User: The target is a LytTR family DNA-binding domain-containing protein from Pseudomonas.

Target sequence: MQILVIKAEEHYVRITTSRGEELVLYRFSNALADVAEEDGSRVHRSYWVRRCAVVSRRTHGKNMELLMSNGVVVPVSRCYHELVNKMVRVQG

Starting nanobody, numbered sequentially rather than by an antibody scheme: EVQLVESGGGVVQPGGSLRLSCVASRITDIPEVMAWYRQTPGNQRDWLATIDDSSNTYYADSVKGRFTVSRDNAKNTVYLQMNSLRPEDTALYYCRDLYRSYWGQGTLVTVSS

Here is the predicted structure of the unmutated complex.
Amino acid sequence: MQILVIKAEEHYVRITTSRGEELVLYRFSNALADVAEEDGSRVHRSYWVRRCAVVSRRTHGKNMELLMSNGVVVPVSRCYHELVNKMVRVQG
Amino acid sequence: EVQLVESGGGVVQPGGSLRLSCVASRITDIPEVMAWYRQTPGNQRDWLATIDDSSNTYYADSVKGRFTVSRDNAKNTVYLQMNSLRPEDTALYYCRDLYRSYWGQGTLVTVSS
């Protein structure tokens, strides 16, 4: 089972995996620490994504979003735009 | 805008195979990223497989090794080859244009002994 997306939701994190989605009573900061060794990155104050699960990046004006392999759409905070551009450029 | 039509569903015995098709129409370009989902009554649609415009494929753990997604861009069609079918694969199967977020109407697959 592989984690694709972690989303902060108040006192919970929503963990999207290759098998499905779970809502877990857990701090986002702790979840980020748990995946620190994984090939992924925080891309928004409330989102972490796995690099290899990013299918495409799209931009509407100043807003940037990522389409994940399982159809989840992840917003990218402006301060992460450069990081995300480098992250997805490797795949092509 | 885009119209997606699934077909190929039917009744098969456990261990059997089916090939589902999803034809995309009413578009100027082939959909870039297409995915398959399935749904049983009372449950959310479960993601199964995705294929992007470079034919990279992605699979849910429950179907990896048994299902294969592919595409034929000349026909604006995406396929789901389902092998080694099990009763728990019984569901309504949908294709989805992930980028535009359009869904098809679904095609029913029943796996029963």

Model: Every structure and binding outcome here comes from prediction, not from measurement.

User: The first round mutates the binder's Thr50 to Leu. This CDR2 threonine hydrogen-bonds to the backbone of target Ser69. Should the variant keep, gain or lose binding?

Model: It is predicted to lose binding, and no reliable pose emerges. Leucine is bulkier and has no hydroxyl, so either crowding or the missing hydrogen bond could be responsible.

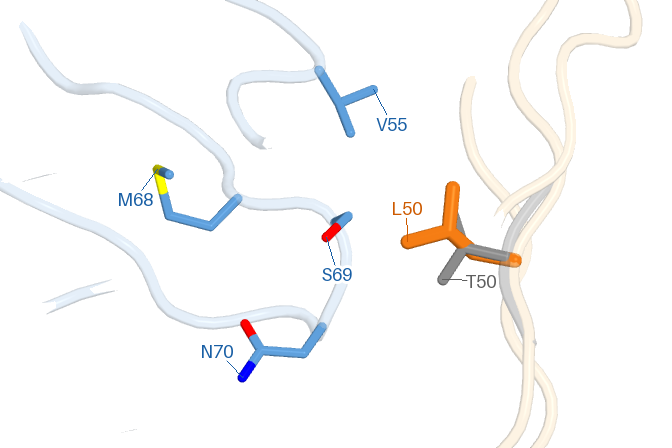
Thr50 to Leu, overlaid on the earlier pose near target Ser69 and Asn70, with the old side chain gray, the new one orange and target residues blue. Throughout, dashed lines are the polar contacts of just the one model drawn; the description keeps to bonds found in a majority of the models.

User: The starting design remains the template. Its CDR2 Tyr58 rests against target Val55 and Ser69. Does Tyr58 to Arg raise affinity?

Model: No, predicted affinity falls, and the binder has no convincing placement. A flexible, charged side chain is probably a poor substitute for a flat ring against valine.

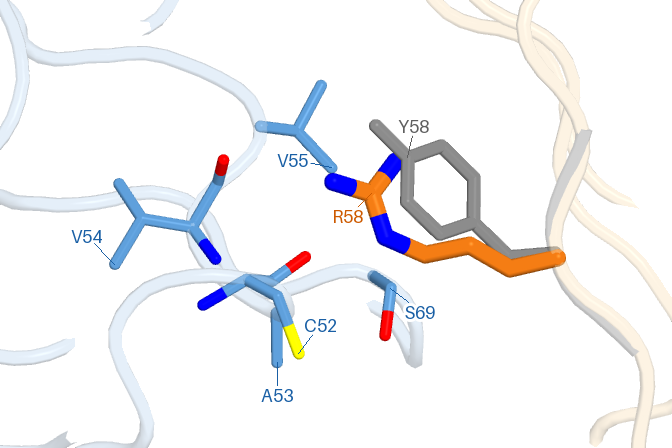
Tyr58 to Arg, overlaid on the template's pose near target Val55 and Ser69.

User: In CDR3, Arg96 grazes target Gly71, while Leu98 packs against target Leu67 and Gly71. Do Arg96 to Lys and Leu98 to Glu together help or hurt?

Model: They hurt predicted binding and leave the pose uncertain. Placing a carboxylate against a leucine is plausibly costly, though the two mutations cannot be judged separately.

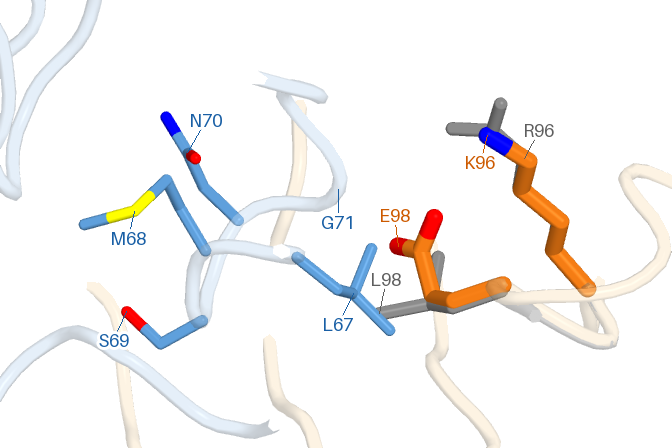
Arg96 to Lys and Leu98 to Glu, overlaid on the template's pose near target Leu67 and Gly71.

User: Does Thr50 to Asn, at the hydrogen bond to target Ser69, weaken or strengthen the association?

Model: It is expected to weaken it, with no dependable pose. Asparagine can form hydrogen bonds, but its reach and geometry differ from threonine's, so polarity alone seems insufficient.

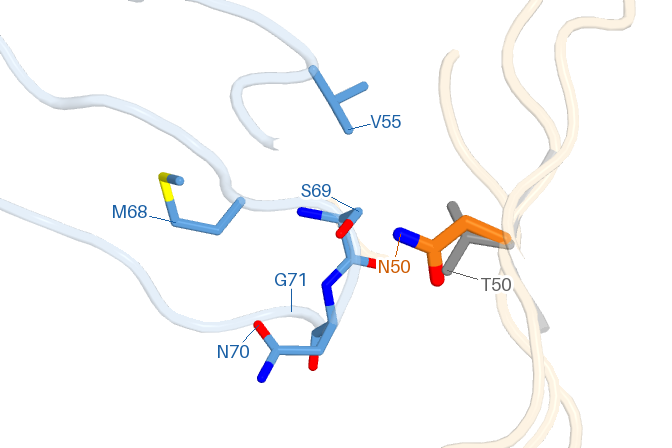
Thr50 to Asn, overlaid on the template's pose near target Ser69 and Asn70.

User: With Thr50 to Val at that same contact, is binding kept, gained or lost?

Model: Binding is likely to drop, and the modelled complex is again uncertain. Valine nearly matches threonine's shape but has a methyl in place of the hydroxyl. Together, the three substitutions suggest that this site needs a precisely placed hydroxyl.

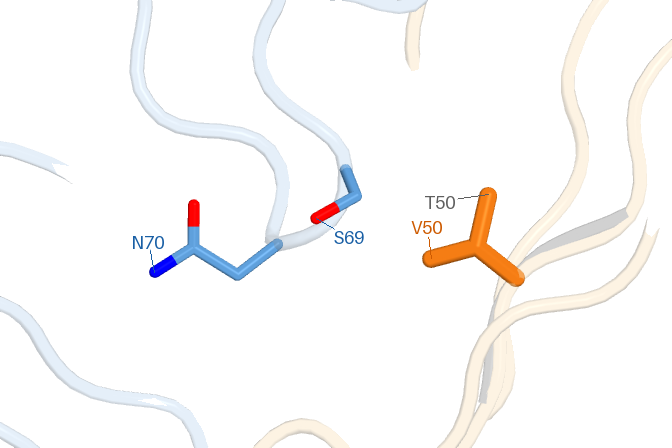
Thr50 to Val, overlaid on the template's pose near target Ser69 and Asn70.

User: Tyr99 in CDR3 lies against target Arg58 and hydrogen-bonds to it through its own backbone. Does Tyr99 to Gly improve affinity?

Model: No, computed affinity declines, and no trustworthy pose remains. Glycine removes the ring and adds flexibility, which may also unsettle the backbone bond.

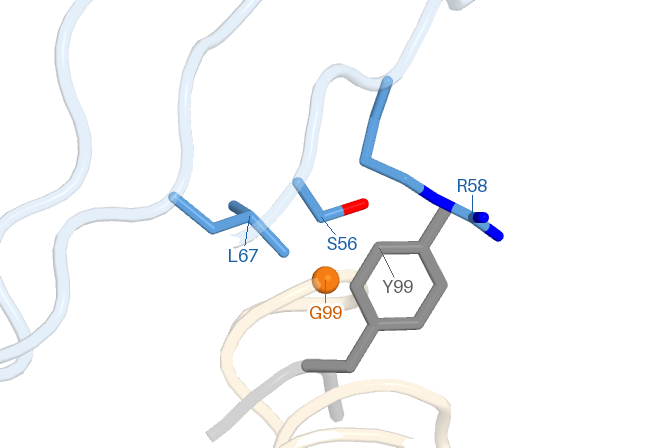
Tyr99 to Gly, with target Ser56, Arg58 and Leu67.

User: Leu98 contacts target Leu67 and Gly71, and Tyr99 contacts target Arg58. Does pairing Leu98 to Ile with Tyr99 to Phe help or hurt?

Model: The pair hurts in the prediction, which settles on no clear pose. Both mutations are conservative, but isoleucine branches closer to the backbone and phenylalanine lacks the hydroxyl. Either difference could matter.

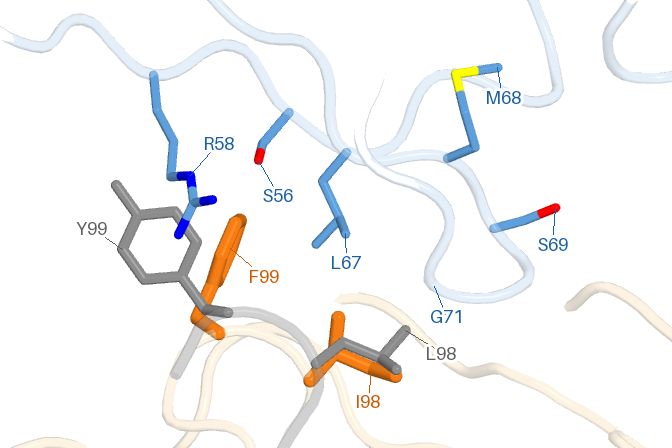
Leu98 to Ile and Tyr99 to Phe, with target Arg58, Leu67 and Gly71.

User: Next come Tyr58 to Leu, at the contact with target Val55 and Ser69, and Leu98 to Met, at target Leu67 and Gly71. Is the association weaker or stronger?

Model: It is modelled as weaker, without a credible pose. Both new side chains are hydrophobic, so shape probably matters too, at one or both sites.

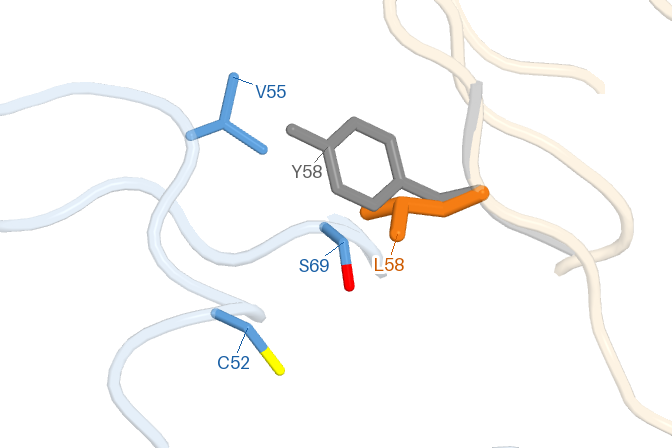
Tyr58 to Leu, overlaid on the template's pose near target Cys52, Val55 and Ser69.

User: In CDR2, Ser54 has no consistent target contact, while Tyr58 leans on target Val55 and Ser69. Do Ser54 to Gly and Tyr58 to Trp keep, gain or lose binding?

Model: A large gain is predicted, and this variant becomes the template. Trp58 keeps the tyrosine's contacts, also packs against target Ala53, and hydrogen-bonds to the backbone of target Cys52. Gly54 makes no lasting contact.

The binder's framework also engages further: Gln44 bonds to the backbone of target Glu21, Asp46 meets target Arg19, and Trp47 pairs backbone to backbone with target Ser18. The indole's broader face and NH group offer a plausible explanation, but glycine may contribute by reshaping the loop.

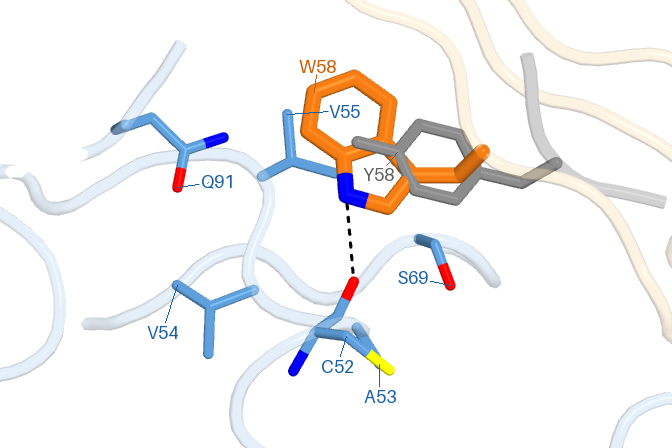
Tyr58 to Trp, with target Cys52, Ala53, Val55 and Ser69.

User: Neither Asp52 nor Asn56 in the new template's CDR2 contacts the target steadily. Do Asp52 to Thr and Asn56 to Asp increase affinity?

Model: No, predicted affinity falls sharply. Thr52 just brushes target Val55, and Asp56 finds no stable partner. Binder Asp61 gains hydrogen bonds to target Ser18 and the backbone of target Met1, but the framework contacts acquired in the previous round disappear. The binder may sit differently, although the contacts do not reveal which mutation is responsible.

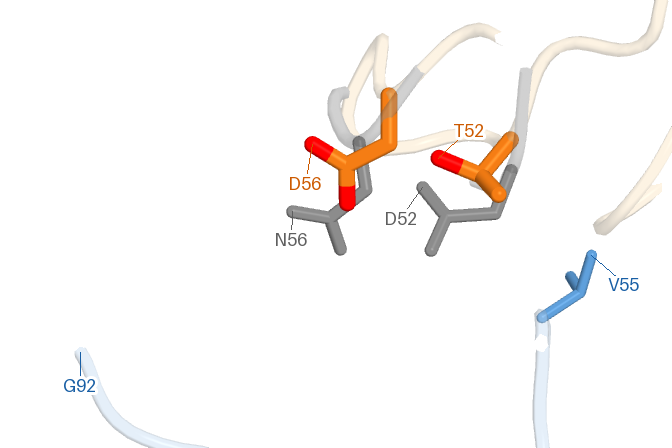
Asp52 to Thr and Asn56 to Asp, with target Val55 and Gly92.

User: In this template, Tyr99 hydrogen-bonds to target Ser56 and Arg58 and packs against target Arg58 and Leu67, while binder Asn56 has no regular partner. Do Asn56 to Tyr and Tyr99 to Asn help or hurt?

Model: They hurt predicted binding badly. Tyr56 only skims target Gln91, and Asn99 hardly reaches target Arg58 and Leu67. The short amide probably cannot replace tyrosine's packing and hydrogen bonds, though position 56 may share the blame.

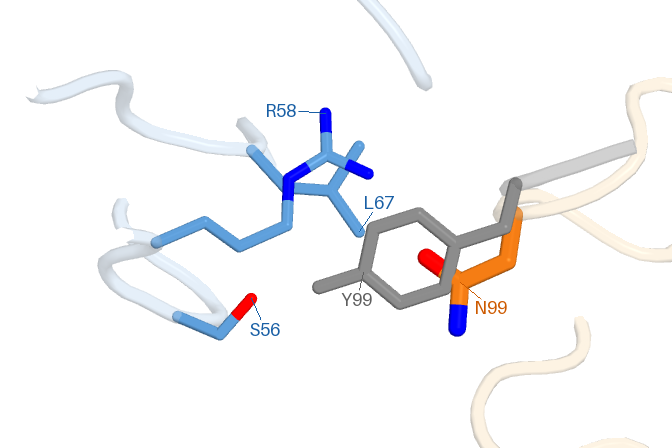
Tyr99 to Asn, with target Ser56, Arg58 and Leu67.

User: At those same two positions, do Asn56 to Leu and Tyr99 to Thr weaken or strengthen the association?

Model: They are expected to weaken it greatly. Leu56 has no steady contact, and Thr99 only grazes target Arg58. Binder Asp61 picks up target Ser18 and Arg19, while the recently gained contacts of binder Gln44, Asp46 and Trp47 vanish. Threonine offers a hydroxyl, but presumably too near the backbone to stand in for tyrosine's.

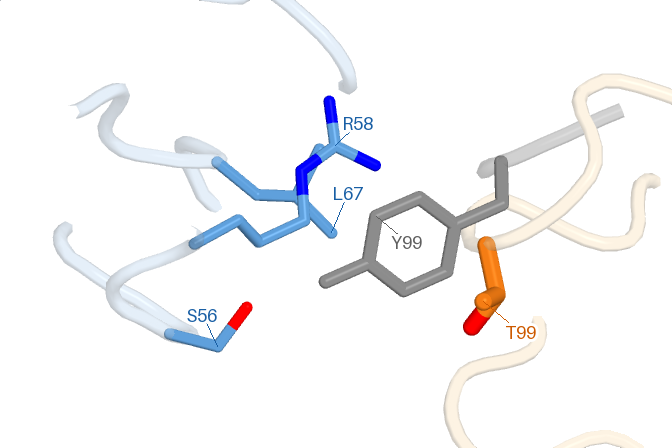
Tyr99 to Thr, with target Ser56, Arg58 and Leu67.

User: Trp58 bonds to the backbone of target Cys52 and covers target Ala53, Val55 and Ser69. What should Trp58 to Thr do to binding?

Model: A large loss is likely, with no reliable pose. Threonine is probably too small to span that surface. Gly54 is still present, so it cannot sustain the predicted improvement with threonine at position 58.

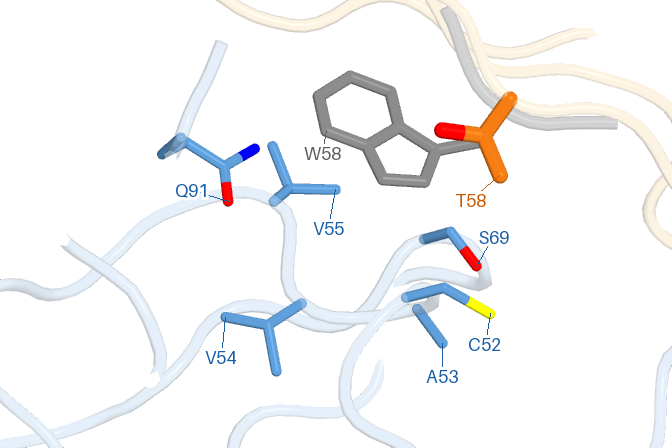
Trp58 to Thr, overlaid on the template's pose near target Cys52, Ala53, Val55 and Ser69.

User: Do Asp52 to Glu and Asn56 to His, both replacing binder residues without steady target contacts, improve affinity?

Model: No, computed affinity drops steeply. Neither new side chain engages the target consistently, so the contacts leave this result unexplained.

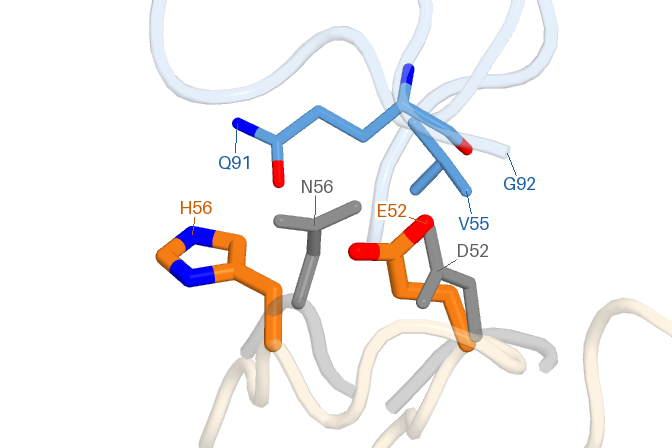
Asp52 to Glu and Asn56 to His, with target Val55, Gln91 and Gly92.

User: Asn56 to Gly changes a residue with no regular partner, and Tyr99 to His changes the contact with target Ser56, Arg58 and Leu67. Does the pair help or hurt?

Model: It hurts considerably in the prediction, leaving the pose unresolved. Histidine's ring is shorter than tyrosine's side chain and may miss its partners, while glycine could loosen CDR2.

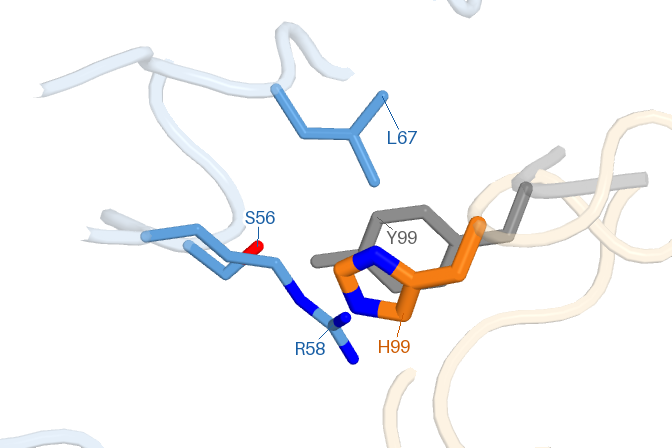
Tyr99 to His, with target Ser56, Arg58 and Leu67.

User: At the same sites, do Asn56 to Tyr and Tyr99 to Phe make the association weaker or stronger?

Model: It is modelled as much weaker, with no convincing placement. Phenylalanine preserves the ring without the hydroxyl, which could cost hydrogen bonds, but the added bulk at binder position 56 clouds the interpretation.

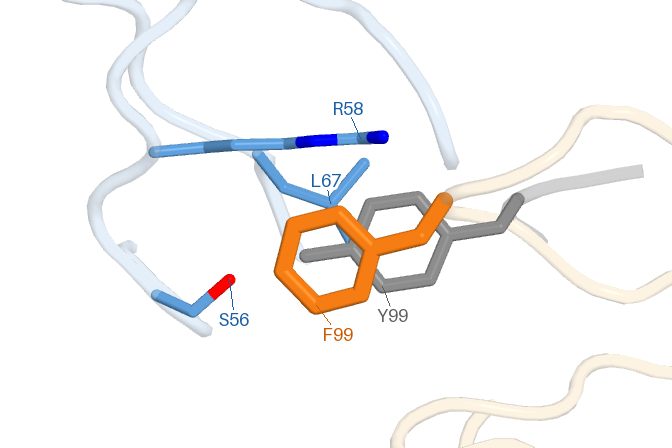
Tyr99 to Phe, with target Ser56, Arg58 and Leu67.

User: Binder Asp52 has no lasting target contact. Does Asp52 to Thr on its own keep, gain or lose binding?

Model: It is predicted to gain binding, and this variant becomes the template. Thr52 touches target Val55 only lightly, so the contacts explain little. A small, neutral side chain may suit that hydrophobic neighbor better than a carboxylate. The result also suggests that the earlier loss with Asn56 to Asp came from the aspartate, alone or in combination with Thr52.

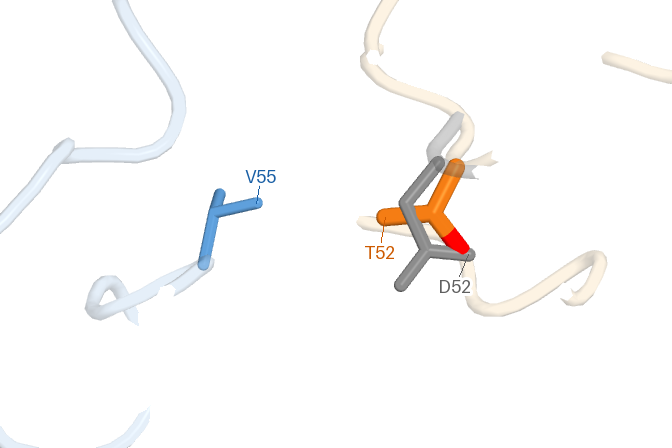
Asp52 to Thr, with target Val55.

User: Tyr99 still bonds to target Ser56 and Arg58 and packs against target Arg58 and Leu67. Does Tyr99 to Phe alone raise affinity?

Model: No, predicted affinity falls a long way. Phe99 retains the packing but loses both hydrogen bonds. The salt bridge from binder Glu32 to target Arg58 also goes, as do the contacts of binder Gln44 and Asp46, although binder Asp61 gains a bond to target Ser18. Since only a hydroxyl is removed, that group appears to help hold the wider interface in position.

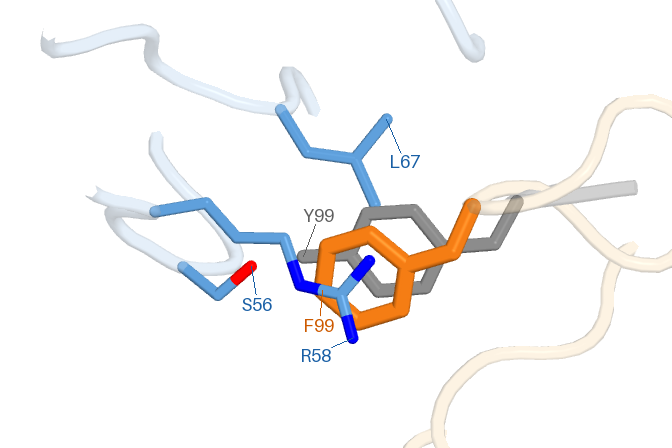
Tyr99 to Phe, with target Ser56, Arg58 and Leu67.

User: Thr50 bonds to the backbone of target Ser69, and Leu98 sits against target Leu67 and Gly71. Do Thr50 to Ala and Leu98 to Gly help or hurt?

Model: They hurt predicted binding severely, and no dependable pose survives. One removes a hydroxyl and the other a hydrophobic side chain, so both may contribute.

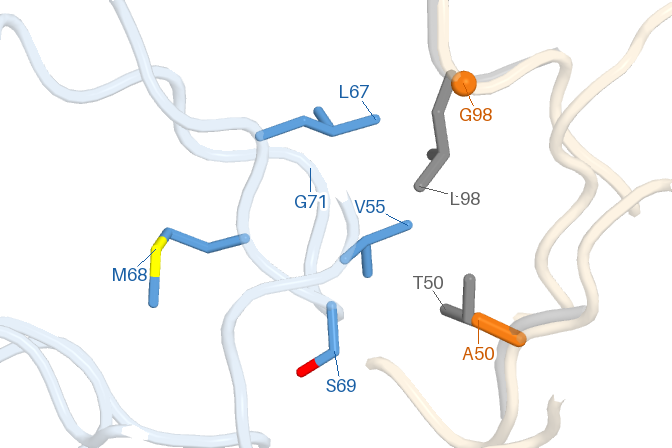
Thr50 to Ala and Leu98 to Gly, overlaid on the template's pose near target Leu67, Ser69 and Gly71.

User: Which design is best overall, and what does this target want from a binder?

Model: The best carries Asp52 to Thr, Ser54 to Gly and Tyr58 to Trp. It is predicted to bind far better than the starting design, with a confidently modelled interface.

Final sequence: EVQLVESGGGVVQPGGSLRLSCVASRITDIPEVMAWYRQTPGNQRDWLATITDGSNTWYADSVKGRFTVSRDNAKNTVYLQMNSLRPEDTALYYCRDLYRSYWGQGTLVTVSS

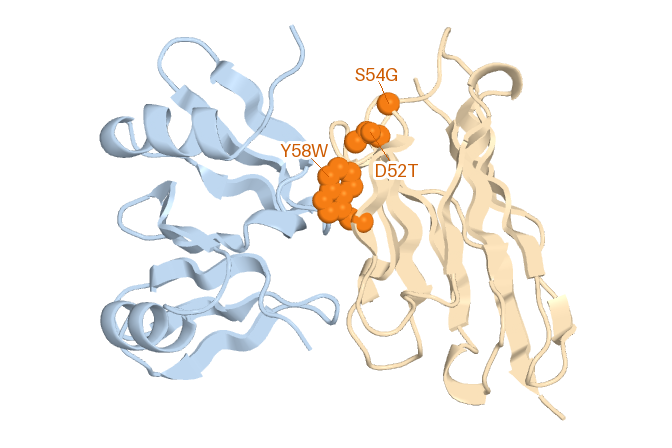
The final complex, with the target pale blue, the binder pale orange and the side chains that differ from the start as orange spheres.

The predictions favor three specific binder side chains. Position 58 suits tryptophan, which covers target Ala53, Val54, Val55 and Ser69 and bonds to the backbone of target Cys52. Position 99 suits tyrosine, with its ring against target Arg58 and Leu67 and hydrogen bonds to target Ser56 and Arg58. Position 50 suits threonine, bonded to the backbone of target Ser69.

Around these, binder Val33 and Leu98 supply hydrophobic packing on target Leu67, and binder Glu32 and Asp46 form salt bridges with target Arg58 and Arg19. Framework Tyr37, Gln44 and Trp47 hydrogen-bond to the target's backbone. Of these supporting residues, only Leu98 is varied, and never alone. At binder position 52, threonine is favored over aspartate.

The predictions argue against removing the hydroxyl at binder position 50 or 99 and against a small or charged residue at 58. They also suggest keeping binder Leu98 and Asn56, since every variant that replaces either fares worse, though always alongside another mutation.